# Interface mutations in a nanobody designed against an orchid TF-B3 domain-containing protein

## The starting design

The starting design is a 121-residue nanobody (VHH) modelled against a TF-B3 domain-containing protein from Orchidaceae, of which the target sequence may be a single domain. All structures and binding outcomes here are computed, and none is measured. Residues are numbered sequentially along each chain, not by an antibody scheme.

Target: MAKASTKRRNRVSTFFKVMLPGFFNELALPPKFTRNLKGKAYTMATIRDPLGRIWNVEIGGRGETLYFGGEGWMNFVKSLDIGLGFFLLFIHKGKSNFHVKVFDLTACEKEYADEEWYGS

Starting nanobody: QVQLVESGGGLVQAGGSLRLSCAASGFIENPAMVWWYRQAPGKEREWVAAINLVIGMTWYADSVKGRFTISRDNAKNTVYLQMNSLKPEDTAVYYCNVLSLLSSGPRKEYWGQGTQVTVSA

Folding the sequences together gives this model.
């Protein structure tokens, strides 16, 4: 008997955002993506940065639009030296967990110092 | 010292059009992003449009989407803001801003002195 409950094996949802003025305080999530979160009472998200660190950020809402924000978001932005016009690629890992890639004004991935660097 | 020079402002009736230009007085190393901002009397400066010169992508504030178009000249020294269907609430001083990528040192930001746009009812 075939099992009707076979799950999708590959459910990754991604979006990218440009850092327009106001990005330091909050970042709107794309409406097409936020349908994945509608009906879920998430007030916090995790963002894993390119160095593997985890940042807890608030999820707020105005009308039907959801935003990343709060002090955790601002600290994440500051710590990663994210500037006006940068591009961020968010990879949704399920629930309210995300990985992020940071691209600078060249549209190339920004390099970050690694704690594992030794004499190279 | 390089400065940006805006031009093309003026007085226009509602529904009219203007084209603003932003040019540098000299060489700017690796210009990467150009912004148009505006500031109306008694208000904070707000962004209007942006273009990333590396990949050609453009962005607009909601208040001007479908009416304004940012573009660049093939010579790469001039960026334009085409403003159509102008409204009295578009009245402001318009500023251009360039962010450049330097091979060394901090990012460099250039501003113009602004050009007045006045839209009469």
């Amino acid at each position: 008997m075939a099992k009707a409950s076979t799950k999708r094996r590959n459910r990754v949802s991604t979006f990218f955002k440009v850092m327009l003025p106001g990005f330091f305080n909050e970042l709107a999530l794309p409406p097409k993506f936020t349908r994945n979160l509608k009906g879920k009472a998430y007030t916090m998200a995790t963002i894993r940065d390119p160095l593997g660190r985890i940042w807890n950020v608030e999820i707020g809402g105005r009308g039907e639009t959801l935003y990343f924000g709060g002090e955790g978001w601002m600290n994440f932005v500051k710590s990663l030296d994210i500037g006006l016009g940068f591009f961020l690629l968010f990879i949704h890992k399920g629930k309210s967990n995300f990985h992020v890639k940071v691209f600078d004004l060249t549209a190339c991935e920004k390099e970050y110092a690694d704690e594992e660097w030794y004499g190279s | 010292q390089v400065q940006l020079v805006e031009s093309g402002g003026g007085l226009v009736q509602a529904g009219g059009s203007l084209r603003l230009s932003c040019a540098a007085s000299g060489f700017i190393e690796n210009p990467a992003m150009v912004w148009w901002y505006r500031q109306a009397p008694g208000k904070e400066r707000e962004w209007v449009a942006a273009i990333n010169l590396v990949i050609g992508m453009t962005w607009y504030a909601d208040s001007v989407k479908g009416r304004f178009t940012i573009s660049r000249d093939n010579a790469k020294n001039t960026v334009y803001l085409q403003m159509n269907s102008l409204k009295p609430e578009d009245t402001a001083v318009y500023y251009c801003n360039v962010l450049s990528l330097l091979s060394s040192g901090p990012r460099k930001e250039y501003w113009g002195q602004g050009t007045q746009v006045t839209v009469s009812a």

The nanobody covers a largely hydrophobic surface of strands and loops. W35 in CDR1 and framework W47 lie against target L20 and P21, with W35 also reaching L84, while M33 sits on target G85. In CDR2, I55, M57 and W59 span target F16, V18, L20, F87 and A107. Binder A32, L99 and L101 gather around target L105, whose backbone is hydrogen-bonded to binder N52. Each variant is built on the current lead, initially this design, and compared with it.

## I55D

Binder I55 rests against target F87 and A107. In complex with the target, I55D is predicted to be a strongly affinity-reducing change, and it is discarded. The variant cannot be placed reliably on the target. A carboxylate probably pays heavily to shed water beside these nonpolar side chains.

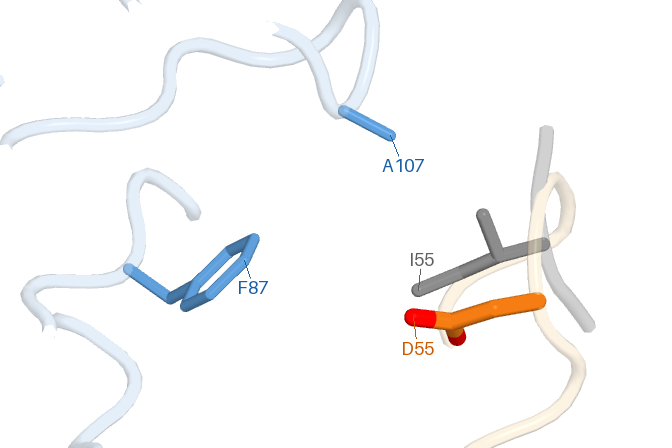
I55D beside target F87 and A107, with the old side chain in gray, the new one in orange and target residues in blue. These views use one predicted model apiece and draw its polar contacts as dashes; some don't hold up in repeat predictions, and the text doesn't count them.

## V54H

Binder V54, in CDR2, only grazes target L105 and T106. If V54H is applied, binding is expected to go up, and the variant becomes the current lead. H54 settles against target T106, and binder L99 gains contact with target L84. The larger ring plausibly spans a gap that valine leaves open.

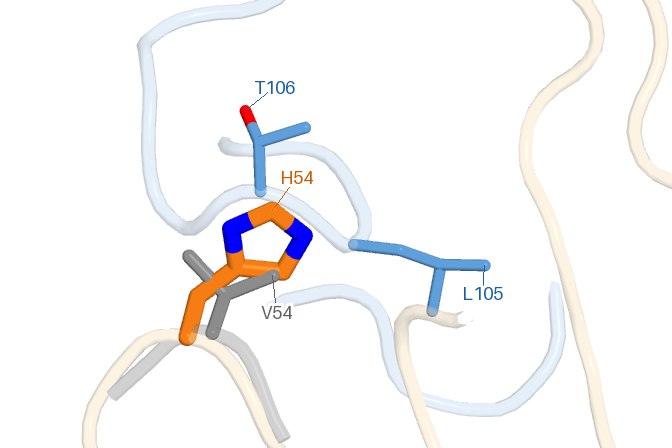
V54H with target L105 and T106.

## W35G and N52Y

Binder W35 covers target L20, P21 and L84, and N52 bonds to the target L105 backbone. Together, W35G and N52Y are predicted to reduce affinity sharply, so the lead stands. No dependable bound arrangement emerges. Glycine removes a broad hydrophobic surface and tyrosine puts bulk in place of a compact amide, and either could be responsible.

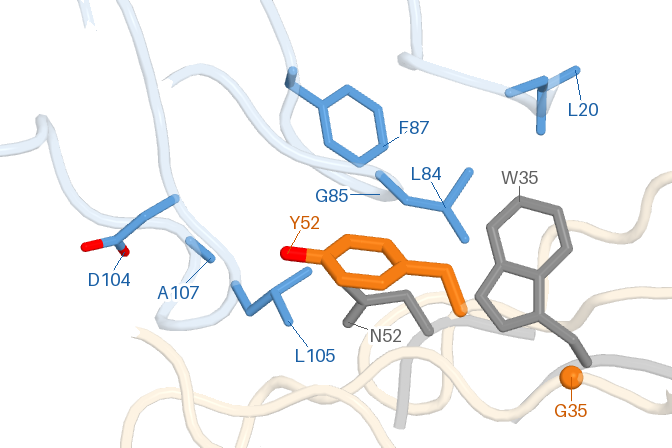
W35G and N52Y among target L20, L84, F87 and L105.

## A32N

Binder A32, in CDR1, touches target L105. With A32N, the nanobody likely ranks below the current lead, and the mutation is dropped. N32 keeps that contact and hydrogen-bonds to the L105 backbone, but binder N52 loses its own bond there. Binder H54 and I55 also leave target T106 and A107. Despite new contacts from binder M33 and W35, the added bond seems to come at the expense of the CDR2 fit.

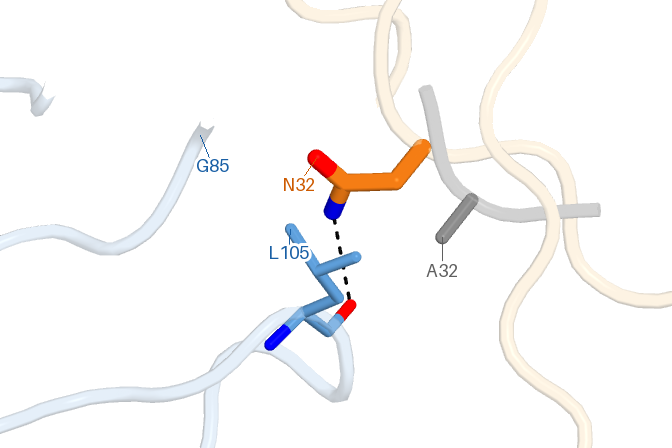
A32N near target G85 and L105.

## L101Y

Binder L101, in CDR3, lies against target L105. Against the current lead, L101Y is computed to be about equivalent and is not adopted. Y101 reaches both target L105 and T106. Binder H54 takes over from N52 in bonding to the L105 backbone, and from I55 in touching target A107. These exchanges may roughly cancel.

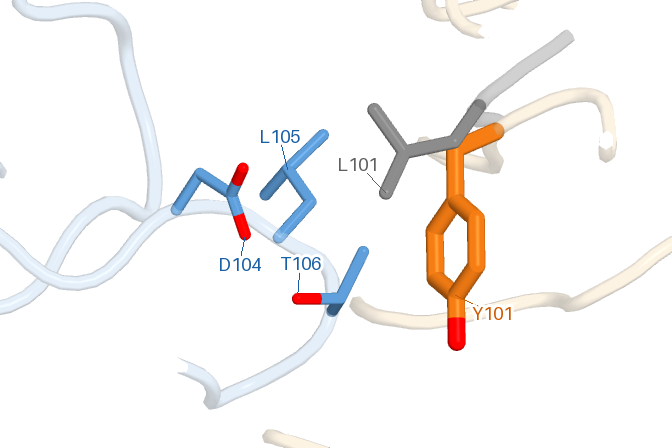
L101Y alongside target D104, L105 and T106.

## N52D and I55L

Binder N52 bonds to the target L105 backbone, and I55 contacts target F87 and A107. In silico, affinity with N52D and I55L declines steeply, leaving the lead unchanged. The model finds no convincing placement. The new charge is a likelier cause than the exchange of aliphatic isomers, although this variant cannot separate them.

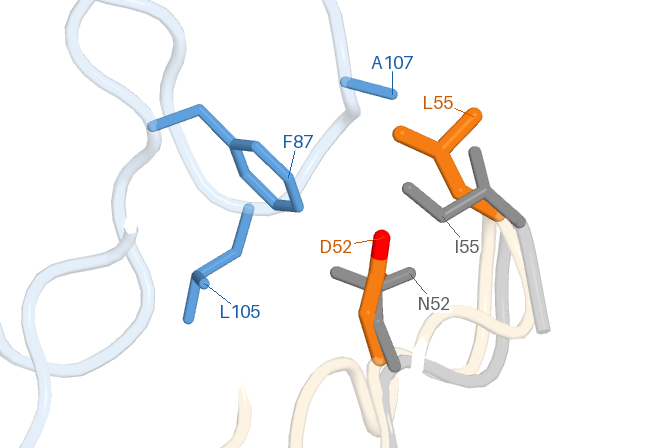
N52D and I55L with target F87, L105 and A107.

## P106G

Binder P106, in CDR3, makes no persistent contact with the target. P106G is predicted to be an affinity-enhancing change and is carried forward. G106 also stays clear of the target. The only new feature is that binder R107 approaches the like-charged target K110, so the contacts do not explain the gain. Removing proline's backbone constraint may let the loop settle more favorably.

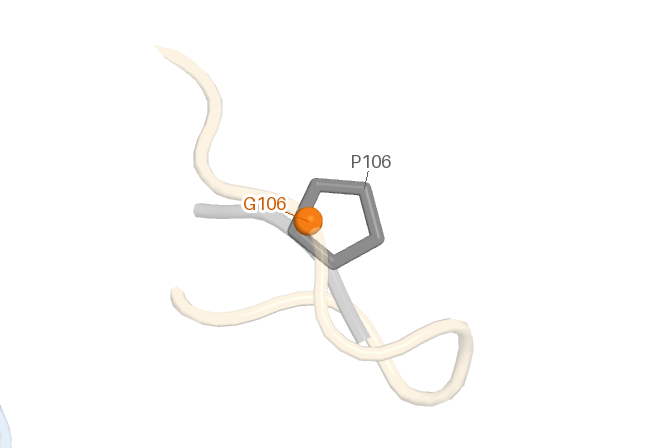
P106G, with no target residue near enough to be drawn.

## N52D

The amide of binder N52 still bonds to the target L105 backbone. If N52D is applied alone, binding is expected to fall steeply, and the lead is retained. D52 loses the bond and lies against target F87, while binder I55 leaves target A107. Binder H54 picks up a bond to the L105 backbone, as in the neutral L101Y variant, which suggests that the main cost is a charge beside hydrophobic surface. N52D could therefore account for the earlier result with I55L.

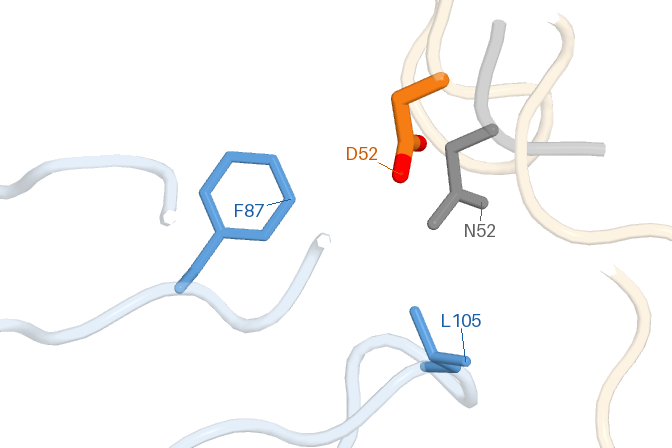
N52D near target F87 and L105.

## L99Q

Binder L99, in CDR3, contacts target L84. L99Q is predicted to roughly preserve affinity and is not taken up. Q99 hydrogen-bonds to the L84 backbone and touches target L105. The position appears to accept a polar group, with the new bond perhaps offsetting the loss of hydrophobic character.

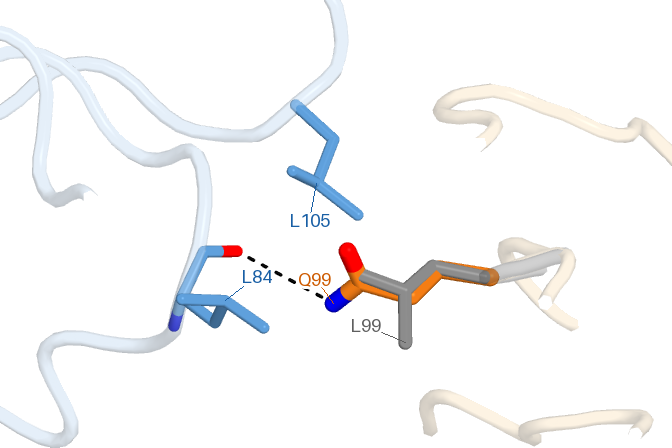
L99Q with target L84 and L105.

## R107F

Binder R107, in CDR3, forms a salt bridge with target D81, leans on F86 and lies near K110. With R107F, the nanobody likely ranks below the current lead, so arginine stays. F107 finds no lasting contact, although binder M57 gains one with target F16. The salt bridge evidently outweighs any repulsion from K110.

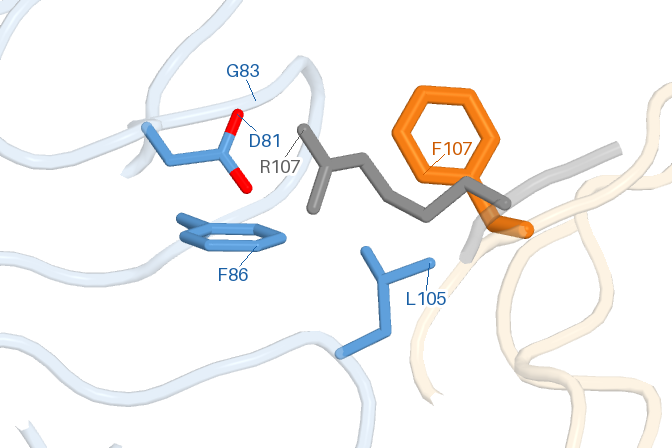
R107F near target D81, G83 and F86.

## A32L and W35N

Binder A32 touches target L105, and W35 spans target L20, P21 and L84. The modelled comparison of A32L plus W35N with the current lead comes out weaker, and neither is kept. L32 extends to target T106 and binder R107 adds a bond to the target D81 backbone, but N35 only brushes target L84. Lost hydrophobic cover at position 35 is a plausible cause, though neither mutation is isolated.

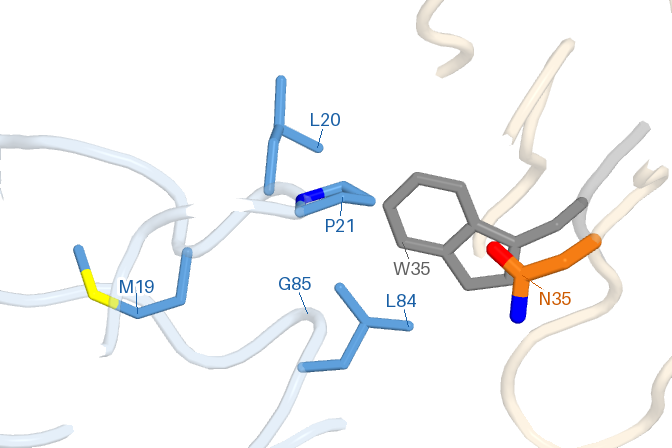
W35N facing target L20, P21 and L84.

## W35L and L99Y

Binder W35 lies over target L20, P21 and L84, and L99 also meets L84. In silico, affinity with W35L and L99Y improves, and this variant becomes the current lead. L35 retains target P21 and L84, while Y99 contacts both L84 and L105. Binder P31, Y37 and M57 gain contacts with target T106, P21 and F87 respectively, and A32 leaves target L105. A smaller hydrophobe beside a larger ring may improve the overall fit, but the credit belongs to the pair.

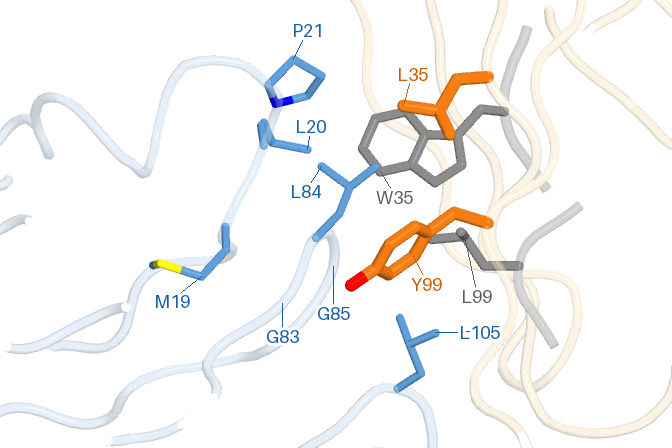
W35L and L99Y around target P21, L84 and L105.

## M33S

Binder M33 now touches target G85 and L105. M33S is predicted to be a strongly affinity-reducing change and is set aside. S33 scarcely reaches L105. Binder A32 regains that residue, but P31, M57 and Y99 lose their contacts with target T106, F87 and L105 respectively. A short polar side chain probably leaves a void that unsettles the surrounding interface.

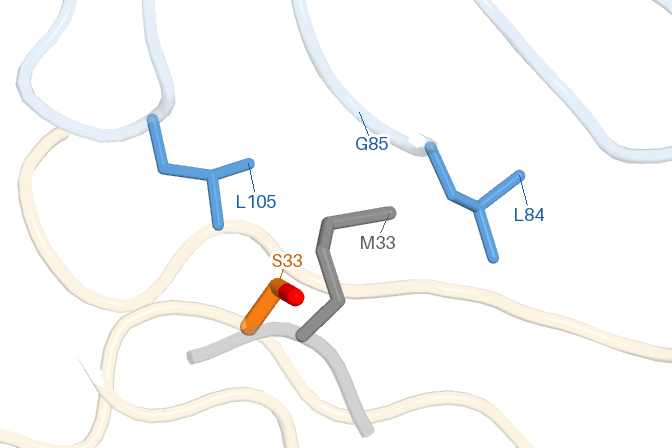
M33S opposite target L84, G85 and L105.

## L35Y

Binder L35 sits against target P21 and L84. If L35Y is applied, binding is expected to drop markedly, so leucine remains. Y35 keeps both contacts and adds a hydrogen bond to the target G85 backbone, so the contacts do not account for the loss. Size alone is an unlikely explanation, since tryptophan fitted earlier leads. Burial of the hydroxyl or crowding with binder Y99 may contribute.

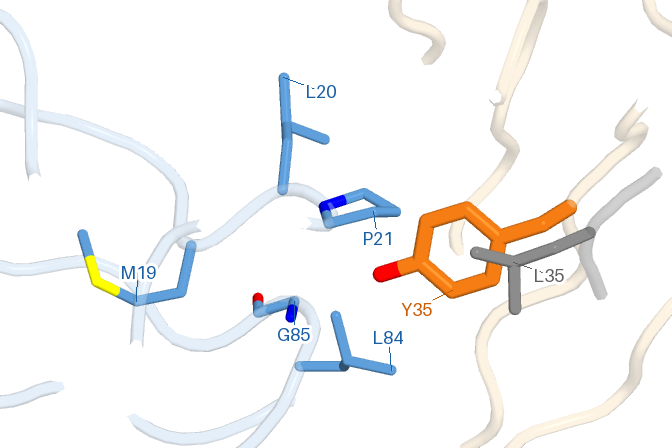
L35Y with target P21, L84 and G85.

## W59V and R107K

Binder W59 covers target V18, L20 and F87, and R107 engages target D81 through a salt bridge and a backbone hydrogen bond. W59V with R107K is predicted to reduce affinity, and the lead is unchanged. V59 reaches only L20, K107 keeps the salt bridge without the backbone bond, and binder M33 loses target L105. The smaller hydrophobic footprint and the missing bond could both matter.

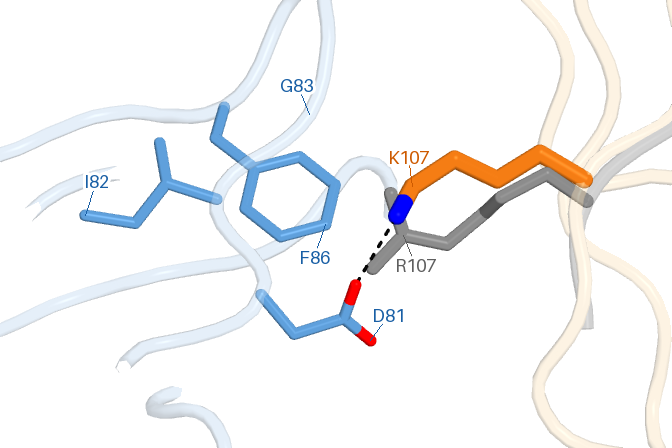
R107K beside target D81, G83 and F86.

## M33L

Binder M33 contacts target G85 and L105. With M33L, the nanobody likely ranks alongside the current lead, which keeps methionine. L33 shifts to target L84, and binder R107 moves away from target K110. Taken with M33S, this suggests that hydrophobic bulk matters here more than the exact partners.

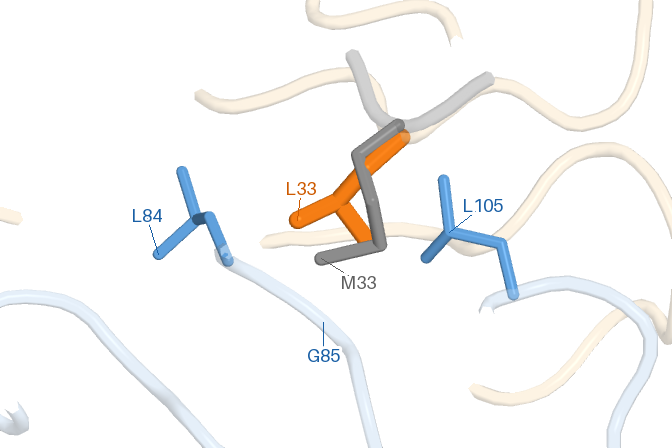
M33L near target L84, G85 and L105.

## I55L and Y99H

Binder I55 meets target F87 and A107, and Y99 meets target L84 and L105. For I55L with Y99H, the computed comparison with the current lead is about even, and neither is adopted. L55 keeps both partners, whereas H99 holds only L84. Binder W59 loses target F87 and R107 loses its backbone bond to target D81, while M33 and R107 gain contacts with target L84 and G83. Both mutations appear tolerated, at least together.

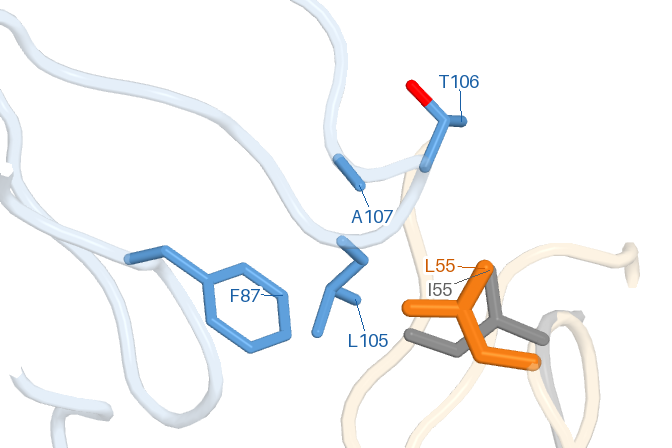
I55L against target F87 and A107.

## The final design

The best design carries V54H, P106G, W35L and L99Y. It is predicted to bind far better than the starting nanobody, and its interface is modelled with confidence.

Final nanobody: QVQLVESGGGLVQAGGSLRLSCAASGFIENPAMVLWYRQAPGKEREWVAAINLHIGMTWYADSVKGRFTISRDNAKNTVYLQMNSLKPEDTAVYYCNVYSLLSSGGRKEYWGQGTQVTVSA

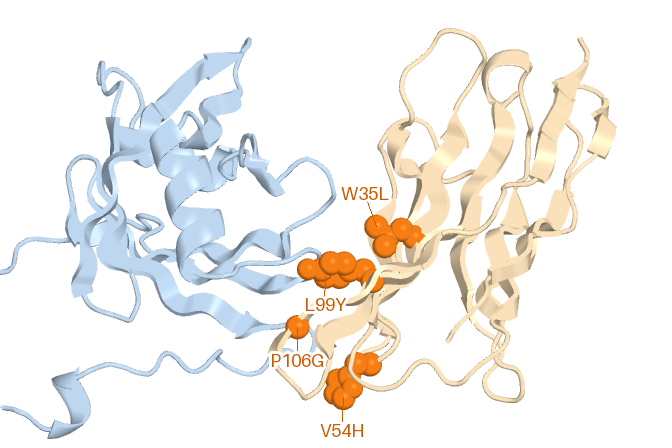
The final complex, with the target in pale blue, the nanobody in pale orange and side chains that differ from the start as orange spheres.

## What the target favors

The predictions favor hydrophobic cover over the target surface running from V18, L20 and P21 through L84, G85 and F87 to L105. On the binder, this means methionine or leucine at 33, an aliphatic residue at 55 and probably tryptophan at 59, with framework Y37 and W47 against target P21. The preferred combination at 35 and 99 is leucine with tyrosine, although 99 also accepts some polar residues and 101 takes leucine or tyrosine.

Around this core, the models favor asparagine at binder 52 for the target L105 backbone, histidine at 54 against target T106 and a positive side chain at 107 for target D81, with arginine the best supported. Glycine is preferred to proline at binder 106, despite making no steady contact.

They disfavor aspartate at binder 52 or 55, serine at 33, asparagine at 32 and phenylalanine at 107. At 35, tyrosine fares poorly, and small or polar residues are suspect, though tested only alongside other mutations. A new hydrogen bond at 32, 35 or 99 brings no predicted gain by itself, which suggests that hydrophobic fit matters more on this surface.